# Refining a minibinder against the ATP synthase epsilon chain

The starting design is a 66-residue minibinder that rests its first helix and third strand against the strands and loops of the ATP synthase epsilon chain from Candidatus Desantisbacteria. Every structure and binding effect described here is computed rather than measured.

Target sequence: MSMDFKLITPERIVAEGQTEMIIAPGNDGELGVLSFHTPILSTLKAGKIQIKQNGNYKEFDIDKGFIEVSENKANILTHRAVEVV

Starting binder sequence: MSRRRRRRYRIVLYDENADEAPMDGLREVSDGVWEIEVFVPLEDAELFVRMYEKYLGIPVELVPVE

A model of the two together, with the target as the first chain:
């Protein structure tokens, strides 16, 4: 199962597509988001976000931001995002 | 992926408690008025507006940059 996602900075859409899971650095601890998660709006602290696509994890260093999940879509907004290779 | 035209927008936040920016990248342009410039499709600029309004509970304005 998958859900739509976008990882967005003021300058560009850094990543988007379908994902199996997002692990995000929530202010109160790591947030795990799977397909058809209940609606959530949460702030994110600076840290690493992990996005599982096609069985593989991509990892990004992010600054403070937001994650919104509803209707099987996750929108992650942050000031900066850089992929960790 | 669908093709979307990116445009430059100013997102303007009106926060009477303007002693700190809620996120990096916001710049205070006058007392109680914060802004950030984004270069994204309209849909995504509207998402920034929606998130700031929901999270901060403040008036937010979207202004295209010409």
């Amino acid at each position: 199962m998958s859900m739509d996602f976008k990882l967005i900075t003021p300058e560009r859409i850094v990543a988007e597509g379908q994902t199996e899971m997002i692990i995000a650095p929530g202010n109160d601890g790591e947030l795990g988001v799977l397909s058809f998660h209940t609606p959530i709006l949460s702030t994110l602290k600076a840290g690493k976000i992990q996005i599982k696509q096609n069985g593989n994890y991509k990892e990004f260093d992010i600054d403070k931001g937001f994650i919104e999940v509803s209707e099987n879509k996750a929108n992650i907004l942050t000031h900066r995002a850089v992929e960790v290779v | 992926m669908s093709r979307r035209r990116r445009r430059r927008y100013r997102i303007v936040l009106y926060d009477e408690n303007a002693d700190e920016a809620p996120m990096d990248g916001l710049r205070e342009v006058s007392d109680g008025v914060w802004e950030i410039e984004v270069f994204v499709p309209l849909e995504d600029a509207e998402l920034f507006v929606r998130m700031y309004e929901k999270y901060l509970g403040i008036p937010v304005e979207l202004v295209p940059v010409e």

At the center, the binder's Leu47, Phe48, Met51, Tyr52 and Tyr55 cover a largely hydrophobic surface that includes target Ile8, Pro10, Leu41, Phe66 and Leu77. Salt bridges flank it, joining binder Glu43 and Asp44 to target Lys6, and binder Arg50 and Lys54 to target Glu68. Binder Phe39 shares a backbone hydrogen bond with target Pro10, while the binder loop carrying Met23 and Asp24 reaches target Phe66 and His79.

Each round alters the best design so far, called the incumbent. Below, residues belong to the binder unless marked as the target's.

## Round 1: M1Y and M23H

With M1Y and M23H, the binder is predicted to bind more loosely, so the starting design remains the incumbent. Met1 has no stable contact, whereas Met23 lies against target Phe66. The variant cannot be placed reliably. Polar histidine may suit that aromatic neighbor less well than methionine, but either substitution could be responsible.

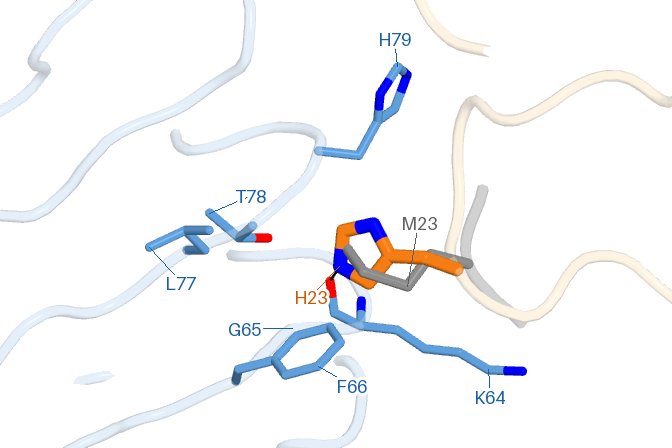
M23H near target Phe66, Thr78 and His79, with the old side chain gray, the new one orange and target residues blue. In every panel, a dashed line is a polar contact in that particular model; the text follows the consensus of the predictions, so the two can differ.

## Round 2: R4W and M51W

R4W and M51W weaken predicted binding and are dropped. Arg4, in a loop, sits near the like charge of target Lys6, while Met51 nestles among target Leu41, Phe66, Glu68 and Leu77. No dependable complex emerges. A rigid tryptophan may crowd the center of the interface, outweighing any relief from charge repulsion.

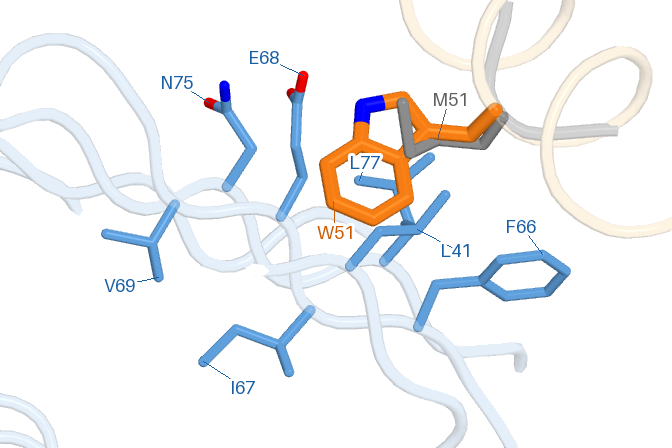
M51W laid onto the earlier design's pose, among target Leu41, Phe66, Glu68 and Leu77.

## Round 3: V40L and Y55A

Compared with the incumbent, the binder carrying V40L and Y55A shows a large gain in predicted affinity, and both substitutions are kept. On the third strand, Val40 only grazes the target, but the longer leucine settles against target Ile8, Pro10 and Arg12. On the helix, Ala55 retains tyrosine's contact with target Phe66 and meets target Leu41 in place of Thr43. Filling the gap at position 40 is a plausible cause, although this round alone cannot apportion the credit.

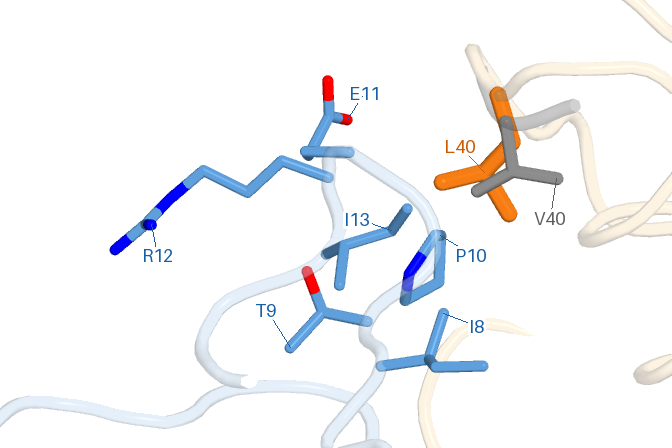
V40L beside target Ile8, Pro10 and Arg12.

## Round 4: L40V and L56V

Introducing L40V and L56V makes the modelled hold far looser, and the incumbent stands. Leu40 rests on target Ile8, Pro10 and Arg12, and the helix residue Leu56 on target Phe66. The variant has no reliable placement. Valine's shorter reach could hurt at either site, and its branching near the backbone is also less favorable in a helix.

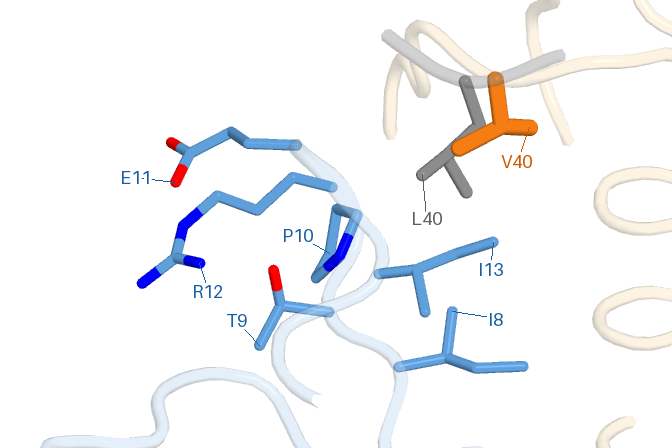
L40V next to target Ile8, Pro10 and Arg12.

## Round 5: L40E and K54E

The variant with L40E and K54E is expected to bind far worse and is set aside. Its binding geometry is uncertain, but the old contacts suggest why it suffers. Glu40 puts a charge where leucine covers nonpolar target Ile8 and Pro10, and Glu54 turns a salt bridge with target Glu68 into potential repulsion.

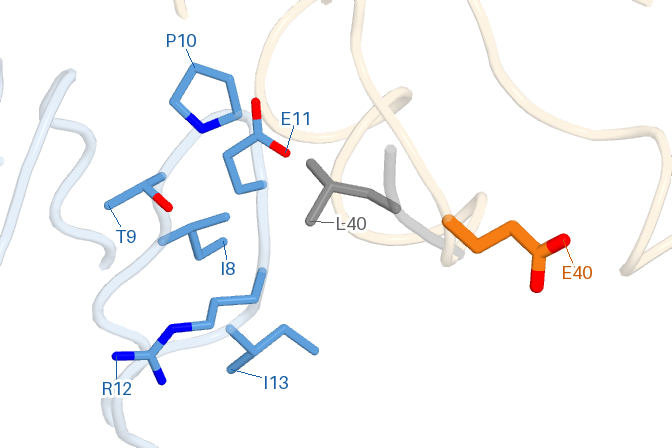
L40E laid onto the earlier design's pose, near target Ile8, Pro10 and Arg12.

## Round 6: F39E and L40D

With F39E and L40D, the binder is predicted to bind far more loosely, and neither is kept. Phe39 bonds to target Pro10 through its backbone, which glutamate could in principle also do, yet no convincing complex forms. Adjacent acids may destabilize the strand and forfeit Leu40's hydrophobic packing, even with positive target Arg12 nearby.

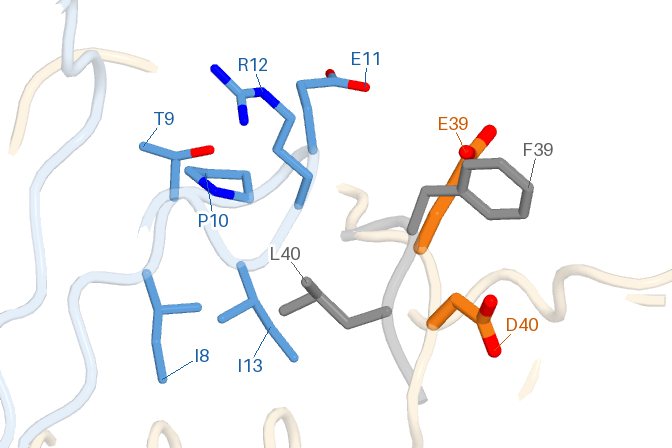
F39E and L40D laid onto the earlier design's pose, alongside target Ile8, Pro10, Glu11 and Arg12.

## Round 7: L47F

L47F makes computed binding deteriorate sharply, leaving the incumbent in place. Leu47 projects from the helix onto target Asn75 and Leu77, and the phenylalanine variant cannot be positioned with confidence. Both side chains are hydrophobic, so the likely difficulty is finding room for the ring.

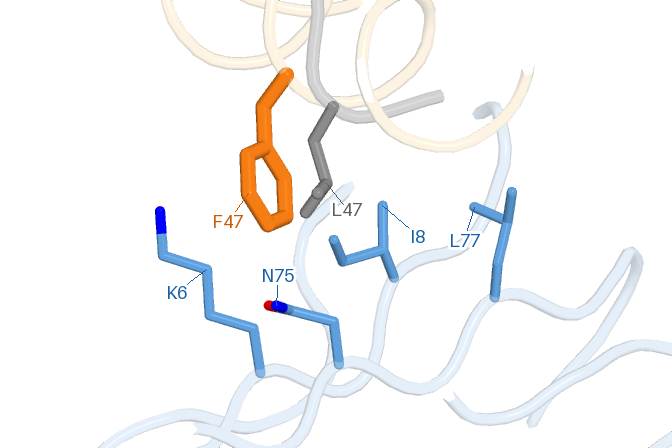
L47F facing target Asn75 and Leu77.

## Round 8: A55Y

Relative to the incumbent, the binder carrying A55Y shows essentially no change in predicted affinity, so Ala55 stays. The restored tyrosine keeps target Phe66 and exchanges target Leu41 for Thr43, while Met51 gains target Leu41 and loses target Asn75. Position 55 apparently accepts either size, which points to V40L as the source of the gain in round 3.

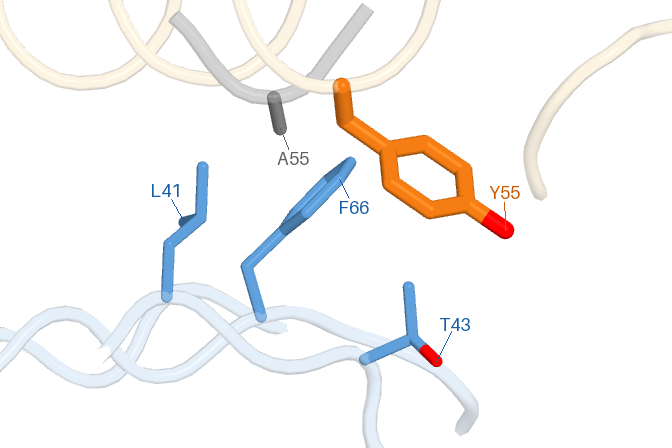
A55Y with target Leu41, Thr43 and Phe66.

## Round 9: M23L and V65I

M23L and V65I leave the modelled hold about as tight as before and are not adopted. Met23 touches target Phe66 and Thr78 in the incumbent, and leucine keeps only the former. Loop position 65 has no lasting contact with either side chain, while Lys54 adds packing against target Glu68. These conservative substitutions seem to cause only minor rearrangement.

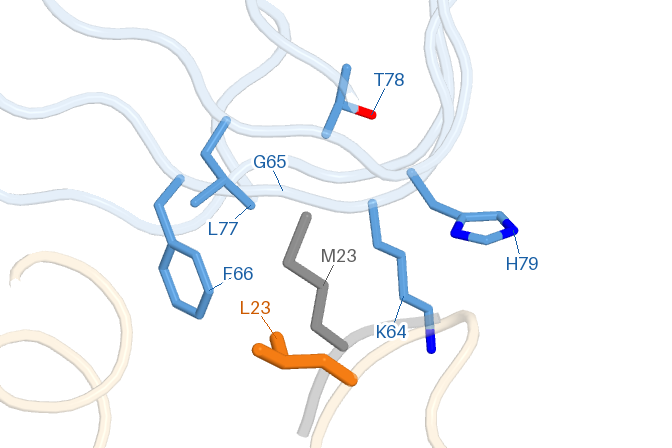
M23L near target Phe66 and Thr78.

## Round 10: L47T

The L47T variant is expected to bind better and becomes the incumbent. Threonine keeps the contact with target Asn75 but gives up target Leu77, so added packing does not explain the gain. A smaller, partly polar side chain may be a better neighbor for asparagine. The predicted order of threonine, then leucine, then phenylalanine also fits a cramped site.

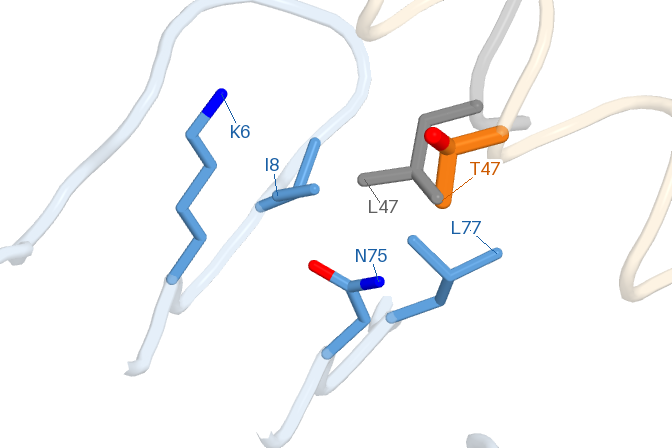
L47T beside target Asn75 and Leu77.

## Round 11: L40V

With L40V alone, the binder is predicted to bind far more loosely, so leucine stays. Leu40 touches target Ile8 and Arg12 in this incumbent, whereas valine reaches only the arginine. A new contact between Met23 and target Gly65 does not compensate. This isolates position 40 and suggests that reaching target Ile8 is much of leucine's value.

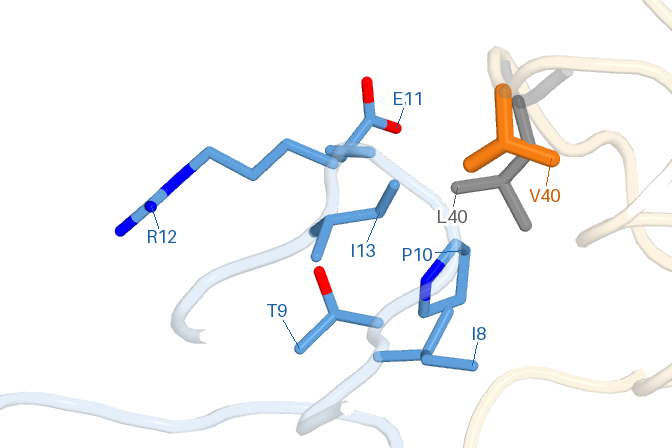
L40V with target Ile8 and Arg12.

## Round 12: V12I and Y52F

V12I and Y52F improve computed binding over the incumbent, and both carry forward. Position 12, on the first strand, makes no consistent target contact before or after. Phe52 keeps tyrosine's packing on target Phe66, perhaps without the cost of burying a hydroxyl.

The nearby loop also changes partners. Ala21 gains a backbone hydrogen bond to target Lys64, and Met23 moves from target Phe66 to target Thr78 and His79. Either substitution could contribute to this shift.

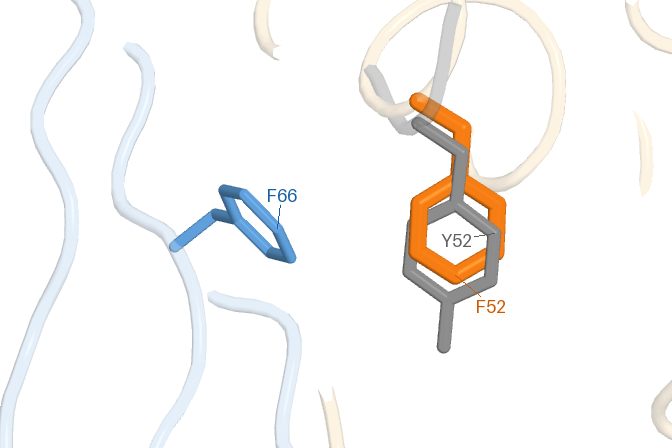
Y52F against target Phe66.

## Round 13: D24Y and V38F

Against the incumbent, the binder carrying D24Y and V38F shows a large loss of predicted affinity and is discarded. Asp24 touches target His79 and lies near the like charge of target Asp63. Tyrosine removes that repulsion and lies against target Asp63, Lys64 and His79, while Phe38 preserves the third strand's contact with target Pro10. These contacts do not explain the loss, though the added bulk may strain the loop or strand.

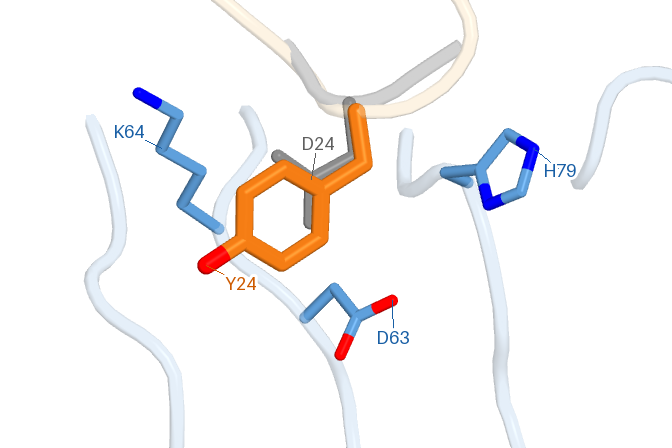
D24Y among target Asp63, Lys64 and His79.

## Round 14: M51I and K54R

M51I and K54R tighten the modelled hold, giving a new incumbent. Ile51 retains methionine's contacts with target Phe66, Glu68 and Leu77 but sheds target Ile67 and Asn75. Lys54 packs against target Leu41 and forms a salt bridge with target Glu68, whereas Arg54 merely brushes them. The gain is therefore not evident from the contacts. Less flexible isoleucine may lose less freedom on binding, but its effect is not separated from arginine's.

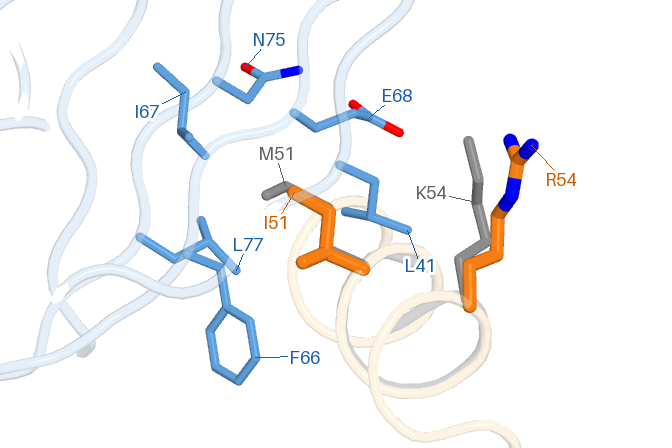
M51I and K54R near target Leu41, Phe66, Glu68 and Leu77.

## Round 15: I51M and F52Y

The variant with I51M and F52Y is expected to bind worse, so Ile51 and Phe52 remain. Methionine regains target Ile67 and Asn75, and tyrosine touches target Leu77 as well as Phe66. However, Ala21 loses its hydrogen bond to target Lys64, and Met23 returns from target Thr78 and His79 to target Phe66. This reverses the loop shift of round 12, suggesting that position 52 influences how the loop sits.

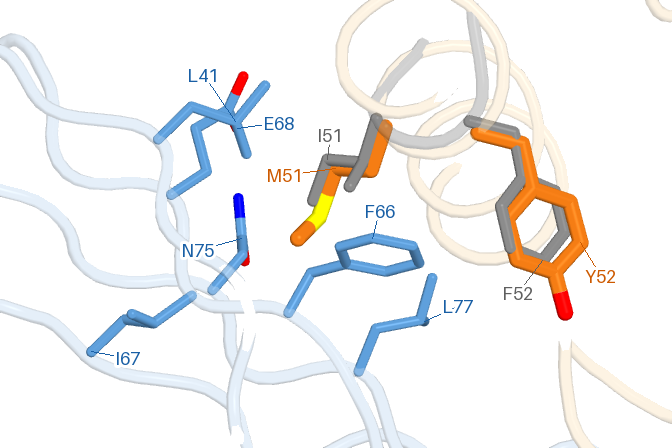
I51M and F52Y beside target Phe66, Ile67, Asn75 and Leu77.

## Round 16: M23L and V38R

With M23L and V38R, the binder is predicted to bind far more loosely, and the incumbent is retained. Met23 lies against target Thr78 and His79, and Val38 against target Pro10, but the variant yields no trustworthy arrangement. A long, charged arginine against proline is the likelier culprit, since M23L is tolerated in round 9. The loop has changed partners since then, however, so leucine may also contribute.

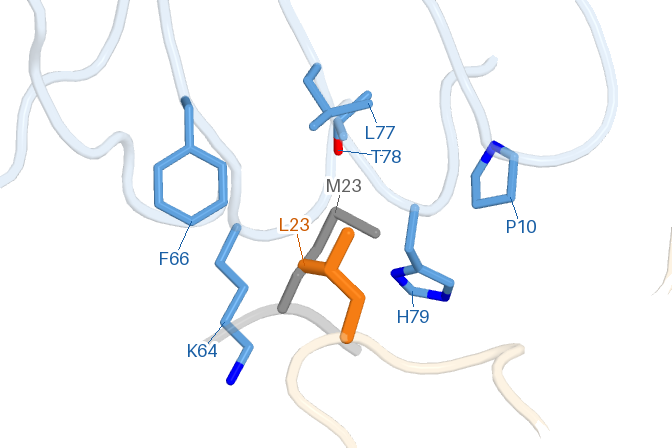
M23L near target Lys64, Thr78 and His79.

## The resulting design

The best design overall comes from round 14 and carries V12I, V40L, L47T, M51I, Y52F, K54R and Y55A. It is predicted to bind far better than the starting design, with a confidently modelled interface.

Final binder sequence: MSRRRRRRYRIILYDENADEAPMDGLREVSDGVWEIEVFLPLEDAETFVRIFERALGIPVELVPVE

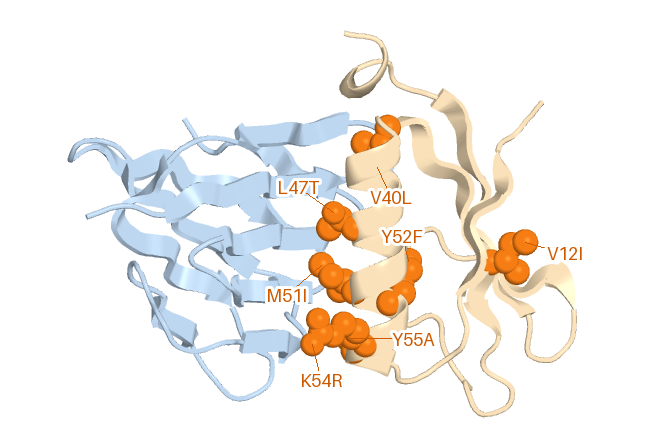
The whole final complex, with the target pale blue, the binder pale orange and side chains that differ from the start as orange spheres.

## What this target wants from a binder

The predictions favor a closely fitted hydrophobic center. The clearest preference is leucine at position 40, long enough to reach target Ile8 beside Pro10 and Arg12. Ile36, Val38 and Phe48 gather around target Pro10, next to Phe39's backbone hydrogen bond. On the helix, small, polar Thr47 suits target Asn75, and nonpolar Ile51 and Phe52 are favored as a pair over target Phe66. Position 55 accepts alanine or tyrosine.

At the edges, the favored design keeps acidic Glu43 and Asp44 by target Lys6 and basic Arg50 by target Glu68, although no round tests them. Its loop bonds to target Lys64 and rests on target Thr78 and His79.

The predictions argue directly against valine at 40 and phenylalanine at 47. Less certainly, because the evidence comes from paired substitutions, they also discourage acids at 39, 40 and 54, histidine at 23, and bulky replacements at 24, 38 and 51.